# Tuning an antibody against a cyanobacterial monooxygenase

The target is antibiotic biosynthesis monooxygenase from Cyanophyceae.

Target sequence (residues cited without a prefix): MVASGPIPQAVSPQEDRSTMTGVVRTIGKVIAKPGKADALKALLMEVTELARENPGCLRFELLQGHANPGEFVTLGTWQDDAAFQSHFRSGYIDEFMREIPDLVDHPPDIQWYSPVM

Starting antibody Fv (heavy chain H: and light chain L:, each numbered sequentially): VH: EVQLLESGGGLVQPGGSLRLSCAASGFTDPNDRRSWVRQAPGKGLEWVSSIFLASKRKYYADSVKGRFTISRDNSKNTLYLQMNSLRAEDTAVYYCARRPSSYDDDDNGWFVWGQGTTVTVSS VL: QAVLTQPASLSASPGASASLTCTLRSGLDVERYAPYWYQQKPGSPPQYLLRYRNDEDKQQGSGVPSRFSGSKDASANAGILLISGLQSEDEADYYCMIFHDTKKVFGGGTKLTVL

Backbone model:
Amino acid sequence: MVASGPIPQAVSPQEDRSTMTGVVRTIGKVIAKPGKADALKALLMEVTELARENPGCLRFELLQGHANPGEFVTLGTWQDDAAFQSHFRSGYIDEFMREIPDLVDHPPDIQWYSPVM
Amino acid sequence: EVQLLESGGGLVQPGGSLRLSCAASGFTDPNDRRSWVRQAPGKGLEWVSSIFLASKRKYYADSVKGRFTISRDNSKNTLYLQMNSLRAEDTAVYYCARRPSSYDDDDNGWFVWGQGTTVTVSS
Amino acid sequence: QAVLTQPASLSASPGASASLTCTLRSGLDVERYAPYWYQQKPGSPPQYLLRYRNDEDKQQGSGVPSRFSGSKDASANAGILLISGLQSEDEADYYCMIFHDTKKVFGGGTKLTVL
């Protein structure tokens, strides 16, 4: 097997989290198949309520597109990386990911950020 | 205005079964979360079970998991709690509660509560 | 150890303020939670009062007077329900609740007496 560059090394959570202990912001986009918007909305509403119940979740919002009612956006604000990781490793996220293949054409696009301003 | 009415309580021996009903009247949001919460005599509130009506996901307290089943009959706008293998510690007033679906309010605590139905488990 | 601890009783005079505490057990951090508060009068079901995470993330129940408010005491690891301008009708049991481990967990309740 050809080794073609350095393998990304897992970042130590303690070292990285010490330098990045501030708020984490997340943006998720999920787009329903035609005719599946209501079913996807129901699952995303459950995820939203359960995310808001996680310790360290400061805010979690679910938006629906005006131009495309099948497009949904989640906006999350987490007290720190531990709160964010607790959400993404939760059983309700695992369950959501198992249920959506019949509802979406593409995997959810989830990005996370540190606030600059 | 949504109103909730519990029924089906009564006296039952340990090991017995009961099914509680919660009839809802008035308009309900199909995306509501419905819950059962109980209160033993002279004691505080204890969450028992919840169901997300749209996704049909069900959640249970550890104390009742495997013995109680929450369910819904859409045609009658009625929530059920099937209680099997009842124990003395299940003696309580059982309340049905709902949380309307509200995206913008972030309000998981909007509860409409019924009047309760009493379950007594005694030999 | 109970997840939430509330004092069993509290007394205060009409017109005064009452500060009801809901203390999270060791290992939990109240700053990460949004305690919910409920009022229950004898013979009646509980009624939702409010939820408080911080001043930017709080909610007052429908019809709940503004003299009911939420806060936190981080040094005591506690959520706080503040009732100002106490009235005789405020005499009731008060419960706090948090979502913990994807479950709803209630405190033991505080009986507030207005003398």

All structures and outcomes here are computed predictions, plausible but untested by experiment.

## 1. What happens with D to Y at position L:57 and F to Y at position L:99?

Prediction: The pair is predicted to boost binding, and this candidate becomes the parent for further swaps. L:D57 only grazes the target's L58, whereas tyrosine packs against it, plausibly because a ring suits leucine better than a charge does. L:99 rests against E53 either way, and H:D106 gains a salt bridge to R59.

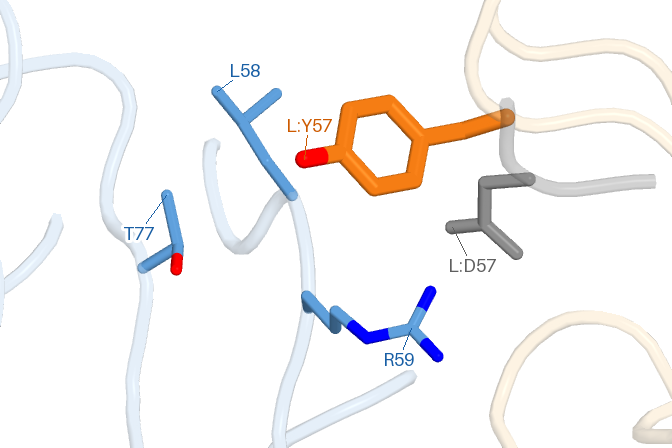
D to Y at position L:57, with the old side chain gray, the new one orange, and target residues L58, R59 and T77 blue. Only one of the repeated predictions is pictured each time, with dashes for its possible hydrogen bonds; the text goes by what most predictions agree on, which may be fewer bonds.

## 2. What about R to Y at position H:57 and S to Y at position H:102?

Prediction: These swaps are computed to be strongly unfavorable, so the parent stays. H:R57 forms salt bridges with E46 and E99 and lies against E95, while H:S102 skims R52. The candidate cannot be placed reliably, but removing a positive charge from among glutamates is a likely cost.

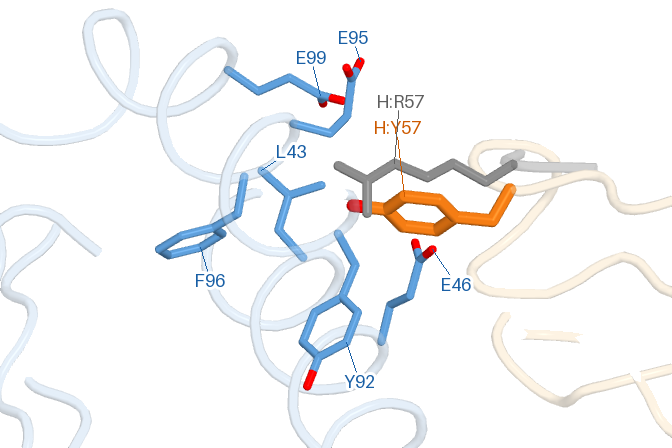
R to Y at position H:57, overlaid on the parent's pose near E46, E95 and E99.

## 3. How do F to Y at position H:52 and Y to E at position H:103 fare?

Prediction: They are predicted to diminish binding and are dropped. H:F52 fits against E46, E49 and L50. Tyrosine keeps only E49 and adds a hydrogen bond to E53, which may not repay the lost packing. H:103 makes minimal contact with R52 in either form.

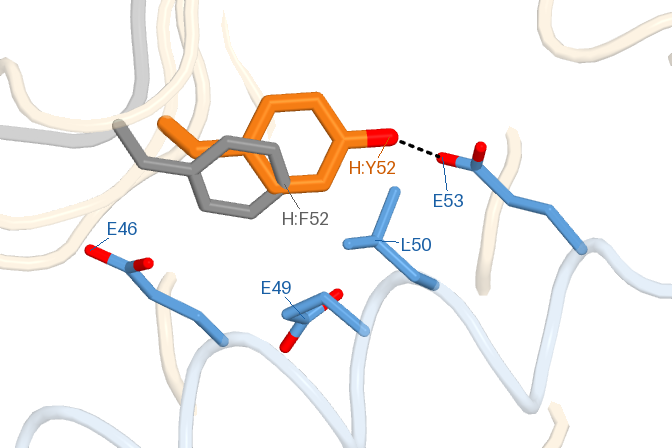
F to Y at position H:52, beside E46, E49, L50 and E53.

## 4. What follows from R to M at position L:53 and Y to R at position L:99?

Prediction: The candidate is computed to be unfavorable, and the parent stands. At L:53, methionine keeps L58 and reaches Q79 but gives up arginine's hydrogen bond to the C57 backbone. L:R99 still meets E53 and adds a hydrogen bond to the R52 backbone. Other contacts change too, with L:R32 leaving P55, so no single cause is clear.

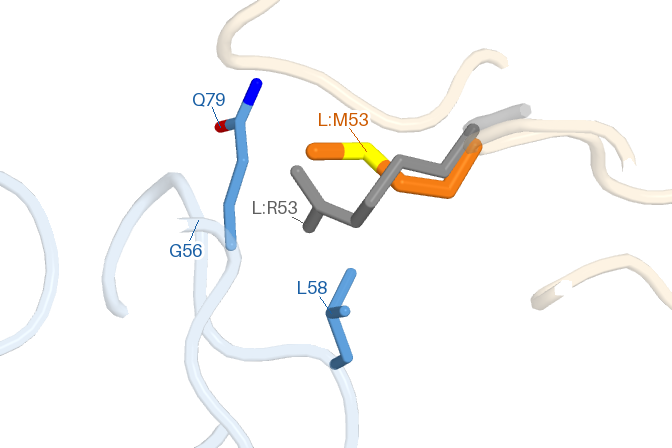
R to M at position L:53 near G56, L58 and Q79, with the parent overlaid on the new pose.

## 5. What do N to S at position H:108 and R to Y at position L:32 do?

Prediction: Together they are predicted to boost binding, and both carry forward. L:Y32 preserves the packing on P55 and G56 and the backbone hydrogen bond to G56. It trades a salt bridge with D80 for a hydrogen bond and spreads across Q79 and D80, suggesting that these target loops suit a broad ring.

H:108 loses its faint contacts with E49 and R52. Nearby, H:Y103 gains a backbone hydrogen bond to R52, while H:D106 loses its bridge to R59.

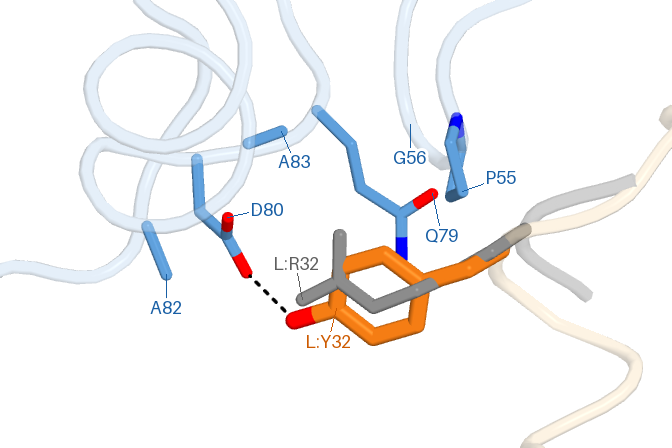
R to Y at position L:32, among P55, G56, Q79 and D80.

## 6. What about N to W at position H:31 and R to W at position L:53?

Prediction: Binding is predicted to diminish sharply, and neither swap is kept. In the parent, H:N31 rests on M45, and L:R53 contacts L58 and the C57 backbone. Tryptophan may be too bulky at one or both sites, though without a trustworthy pose that remains a guess.

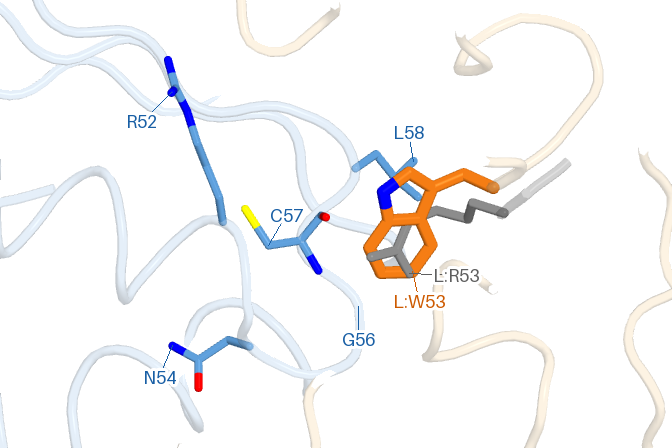
R to W at position L:53, near R52, C57 and L58.

## 7. How do D to P at position H:104 and K to A at position L:103 fare?

Prediction: This pair is computed to be unfavorable and is set aside. Proline replaces the salt bridge from H:D104 to R59 with a backbone hydrogen bond to R52. H:S102 loses its own bond to R52, while L:Y57 picks up R59. Since L:103 has no lasting target contact either way, a stiffened heavy-chain loop is one possible cause.

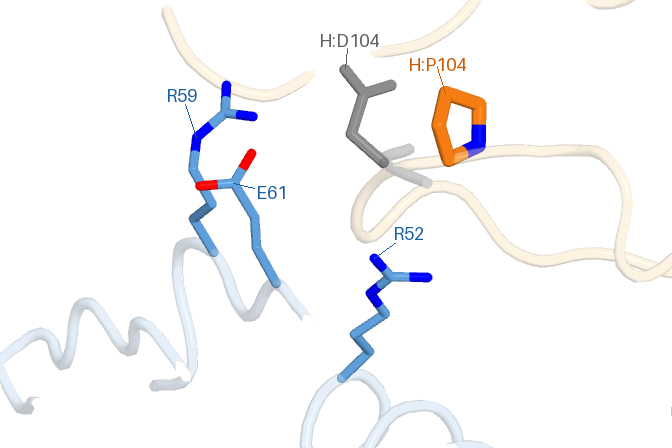
D to P at position H:104, beside R52, R59 and E61.

## 8. What happens with Y to D at position H:103 and R to S at position L:53?

Prediction: The swaps are predicted to diminish binding, leaving the parent in place. H:103 exchanges a backbone hydrogen bond to R52 for a salt bridge, and L:Y57 gains R59. However, H:S102 loses its bond to R52 and H:D104 its bridge to R59. The short L:S53 releases C57 and hardly reaches L58, so the losses seem to outweigh the new charge pair.

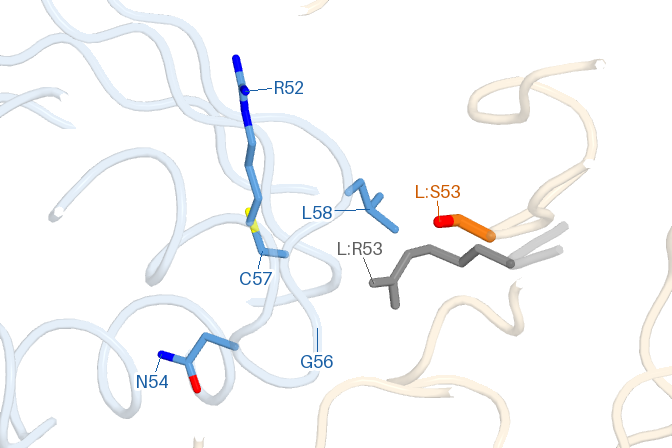
R to S at position L:53, near R52, C57 and L58.

## 9. What follows from R to Y at position H:33 and F to G at position H:52?

Prediction: The result is computed to be highly unfavorable, and the parent is retained. H:33 gives up a salt bridge to E53 for packing against E49. Glycine removes the ring that covers E46, E49 and L50, leaving a trace of contact with E46. A new contact between H:L53 and M45 apparently cannot replace both charge and packing.

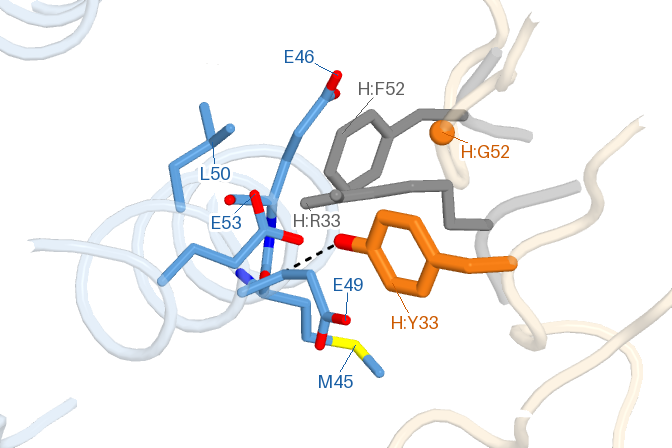
R to Y at position H:33 and F to G at position H:52, facing E46, E49, L50 and E53.

## 10. What about L to P at position H:53, A to S at position H:54, R to Q at position L:53 and T to R at position L:102?

Prediction: The set is computed to be favorable and makes the new parent. Three previously idle positions now engage the target. H:P53 packs against E46, and H:S54 hydrogen-bonds to it through both backbone and side chain. L:R102 lies against Y92 and hydrogen-bonds to N54, S90 and the L50 backbone.

L:Q53 keeps L58 without the C57 bond, so that bond appears dispensable. Elsewhere, H:R57 gains L50 and L:Y57 gains R59, while salt bridges from H:R99 to E53 and H:D104 to R59 disappear. The new hydrogen bonds probably help, but no swap can take sole credit.

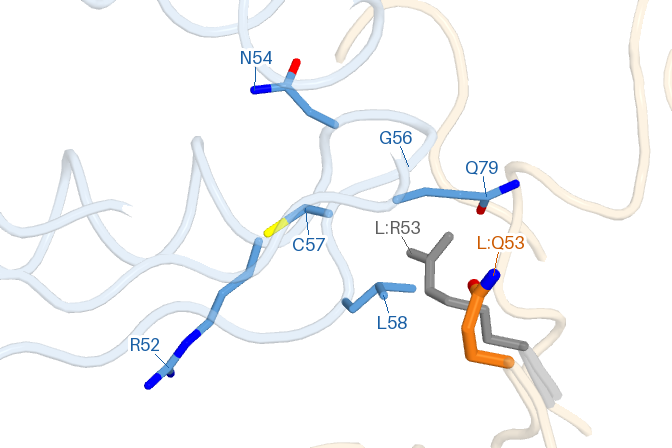
R to Q at position L:53, near C57, L58 and Q79.

## 11. What do R to K at position H:99 and S to V at position H:101 do?

Prediction: They are predicted to boost binding, and both join the parent. H:R99 sits near the like-charged R52, whereas lysine forms a salt bridge with E49. Valine gives H:101, previously without a stable contact, a nonpolar surface against M45. Better charge placement and added packing could each contribute.

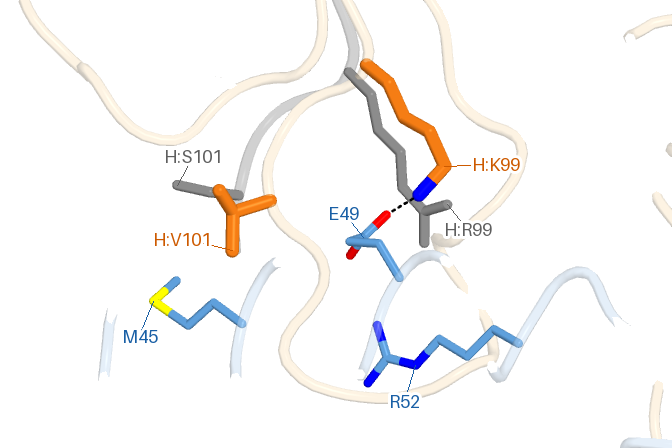
R to K at position H:99 and S to V at position H:101, with M45, E49 and R52.

## 12. How do S to T at position H:55 and S to G at position H:102 fare?

Prediction: The pair is predicted to diminish binding greatly and is discarded. H:T55 gains packing and a hydrogen bond at E46, where serine has no regular contact, and H:102 keeps its backbone bond to R52. H:R57 slips off L50, but the contacts do not explain so large a drop.

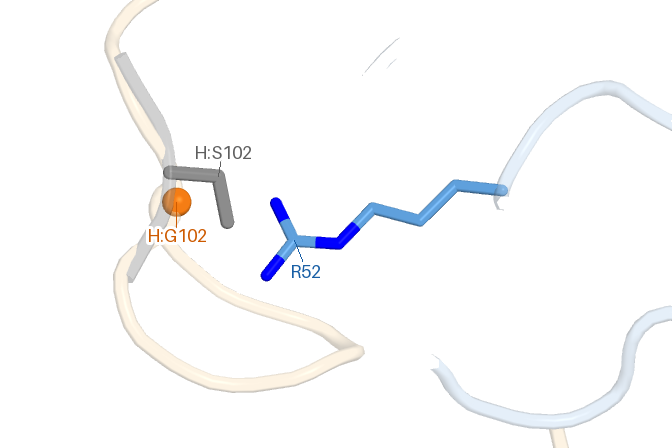
S to G at position H:102, beside R52.

## 13. What happens with P to S at position H:53, S to H at position H:54, V to S at position H:101 and D to Y at position H:105?

Prediction: This candidate is computed to be unfavorable, so the parent continues. The new serines largely surrender the packing of H:P53 on E46 and H:V101 on M45. H:H54 touches A42 and keeps the backbone bond to E46 but loses the side-chain one, and L:Y32 leaves Q79.

In return, H:S55 hydrogen-bonds to E46, and H:Y105 covers E61 as well as R59. The lost packing along the target's helix may matter more than these gains.

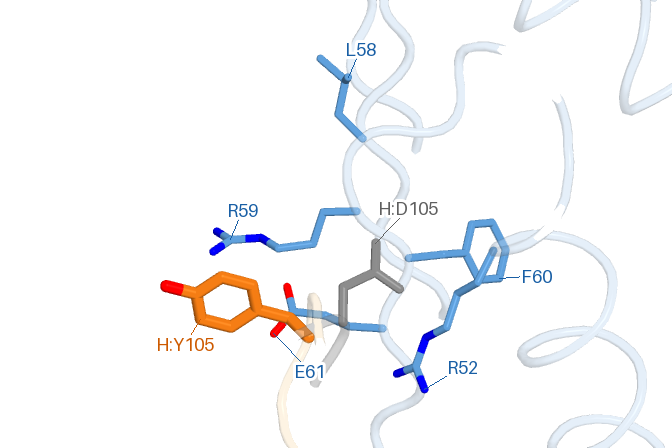
D to Y at position H:105, near R59, F60 and E61.

## 14. What follows from F to Y at position H:52, Y to N at position L:33, Y to Q at position L:57 and R to F at position L:102?

Prediction: Binding is predicted to diminish steeply, and none of these swaps is kept. The pose shifts. H:Y52 holds E46 but loses E49 and L50, L:N33 leaves P55, and L:Q57 moves from L58 and R59 to G56, D80 and A83.

L:F102 packs widely, including on L43, L50 and Y92, but cannot make arginine's hydrogen bonds to N54 and S90. H:K99 also loses its E49 bridge, and H:R57 and H:Y59 come off L50. The new hydrophobic patch apparently fails to offset this broad disruption.

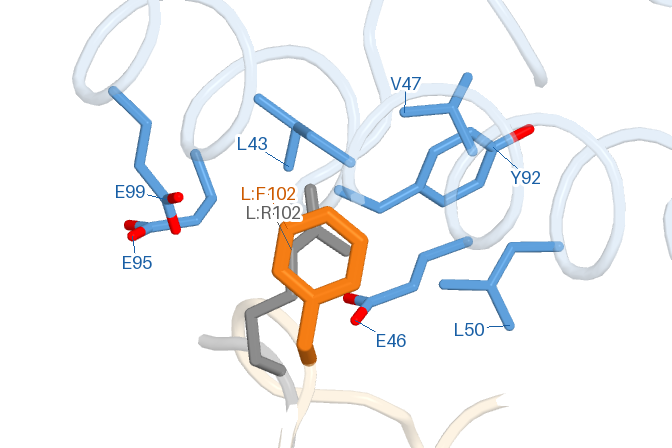
R to F at position L:102 near L43, E46, L50, Y92 and E95, with the parent overlaid on the new pose.

## 15. What about S to D at position H:54, K to R at position H:99, Y to R at position L:32 and Y to V at position L:57?

Prediction: The combination is computed to be very unfavorable, and the parent stays. No dependable pose emerges, so only the old contacts offer clues. Aspartate could repel E46, which H:S54 hydrogen-bonds. The other swaps replace the lysine paired with E49 and the rings covering P55, Q79, D80, L58 and R59.

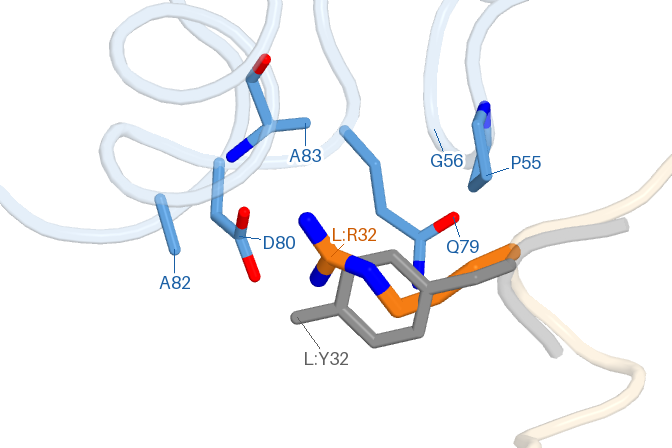
Y to R at position L:32, overlaid on the parent's pose near P55, G56, Q79 and D80.

## 16. What do R to S at position H:57 and R to K at position L:102 do?

Prediction: They are predicted to diminish binding severely and are dropped. H:57 goes from salt bridges with E46, E95 and E99, plus packing on L50, to a hydrogen bond with E46. H:P53 and H:S54 lose their hold on E46 as well. L:K102 keeps its charge but loses N54 and S90 and only brushes G91 and Y92, suggesting that this site suits arginine's flat, donor-rich tip.

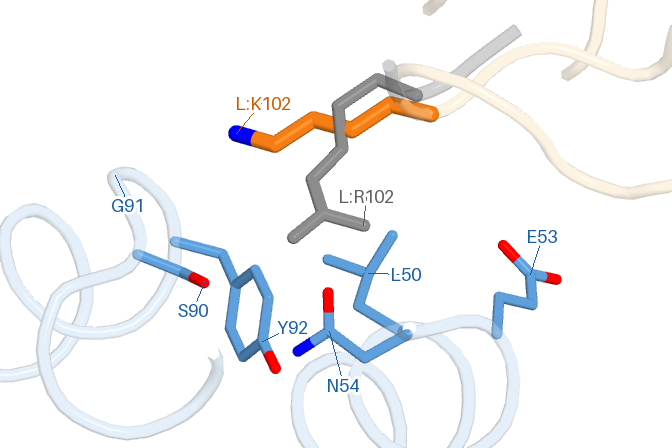
R to K at position L:102, near N54, S90, G91 and Y92.

## 17. How do S to G at position H:102 and A to K at position L:34 fare?

Prediction: The pair is computed to be roughly neutral, and the parent is unchanged. H:102 retains its backbone bond to R52. L:K34 hydrogen-bonds to the R52 and C57 backbones, where alanine has no steady contact. Since glycine is tolerated here, H:T55 becomes the likelier culprit in candidate 12, although the lysine could be masking a cost.

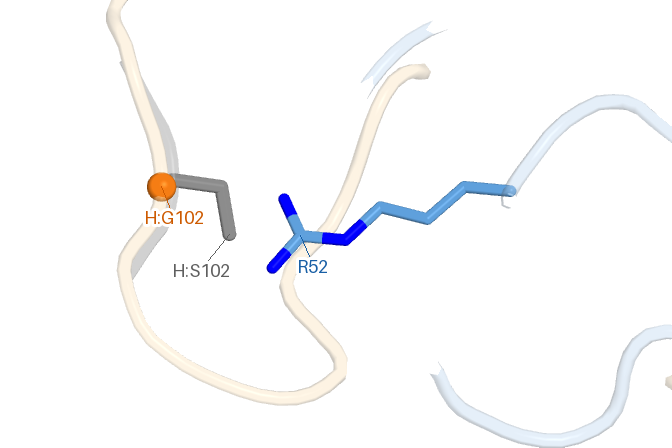
S to G at position H:102, next to R52.

## The resulting design

Candidate 11 is the overall best, combining the swaps of candidates 1, 5, 10 and 11. It is predicted to bind far better than the start, and its interface is modelled with confidence.

Final sequence: VH: EVQLLESGGGLVQPGGSLRLSCAASGFTDPNDRRSWVRQAPGKGLEWVSSIFPSSKRKYYADSVKGRFTISRDNSKNTLYLQMNSLRAEDTAVYYCARKPVSYDDDDSGWFVWGQGTTVTVSS VL: QAVLTQPASLSASPGASASLTCTLRSGLDVEYYAPYWYQQKPGSPPQYLLRYQNDEYKQQGSGVPSRFSGSKDASANAGILLISGLQSEDEADYYCMIYHDRKKVFGGGTKLTVL

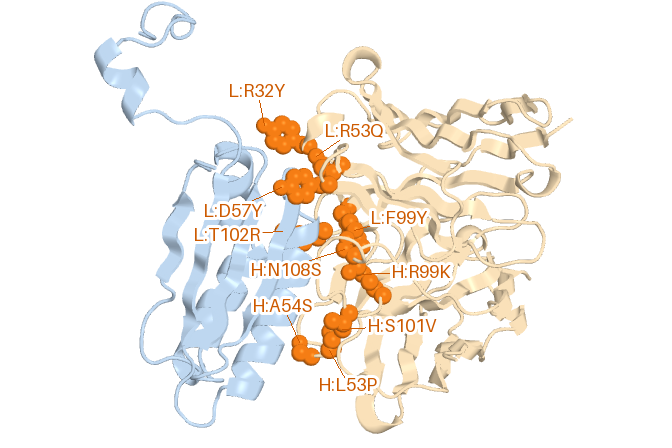
The final complex, with the target pale blue, the binder pale orange and side chains that differ from the start as orange spheres.

## What this target wants

Because swaps always come in groups, preferences at single positions are inferences. The predictions favor positive charge against the target's acidic helices: H:R57 for E46, E95 and E99, H:R33 for E49 and E53, and H:K99 for E49. Around those charges they favor close packing, with H:F52 across E46, E49 and L50, H:P53 on E46 and H:V101 on M45, plus a small hydrogen-bond donor at H:54.

On the light chain, they favor tyrosines: L:Y32 and L:Y33 at the P55 loop, L:Y57 on L58 and R59, and L:Y99 on E53. L:R102 supplies hydrogen bonds to N54 and S90 that neither lysine nor phenylalanine reproduces, and glutamine serves at L:53 beside L58 and Q79.

The predictions argue against removing the arginines at H:33, H:57 and L:102, replacing H:F52, or putting aspartate at H:54 or threonine at H:55 near E46. They also discourage adding a contact at the expense of established packing and charge pairs.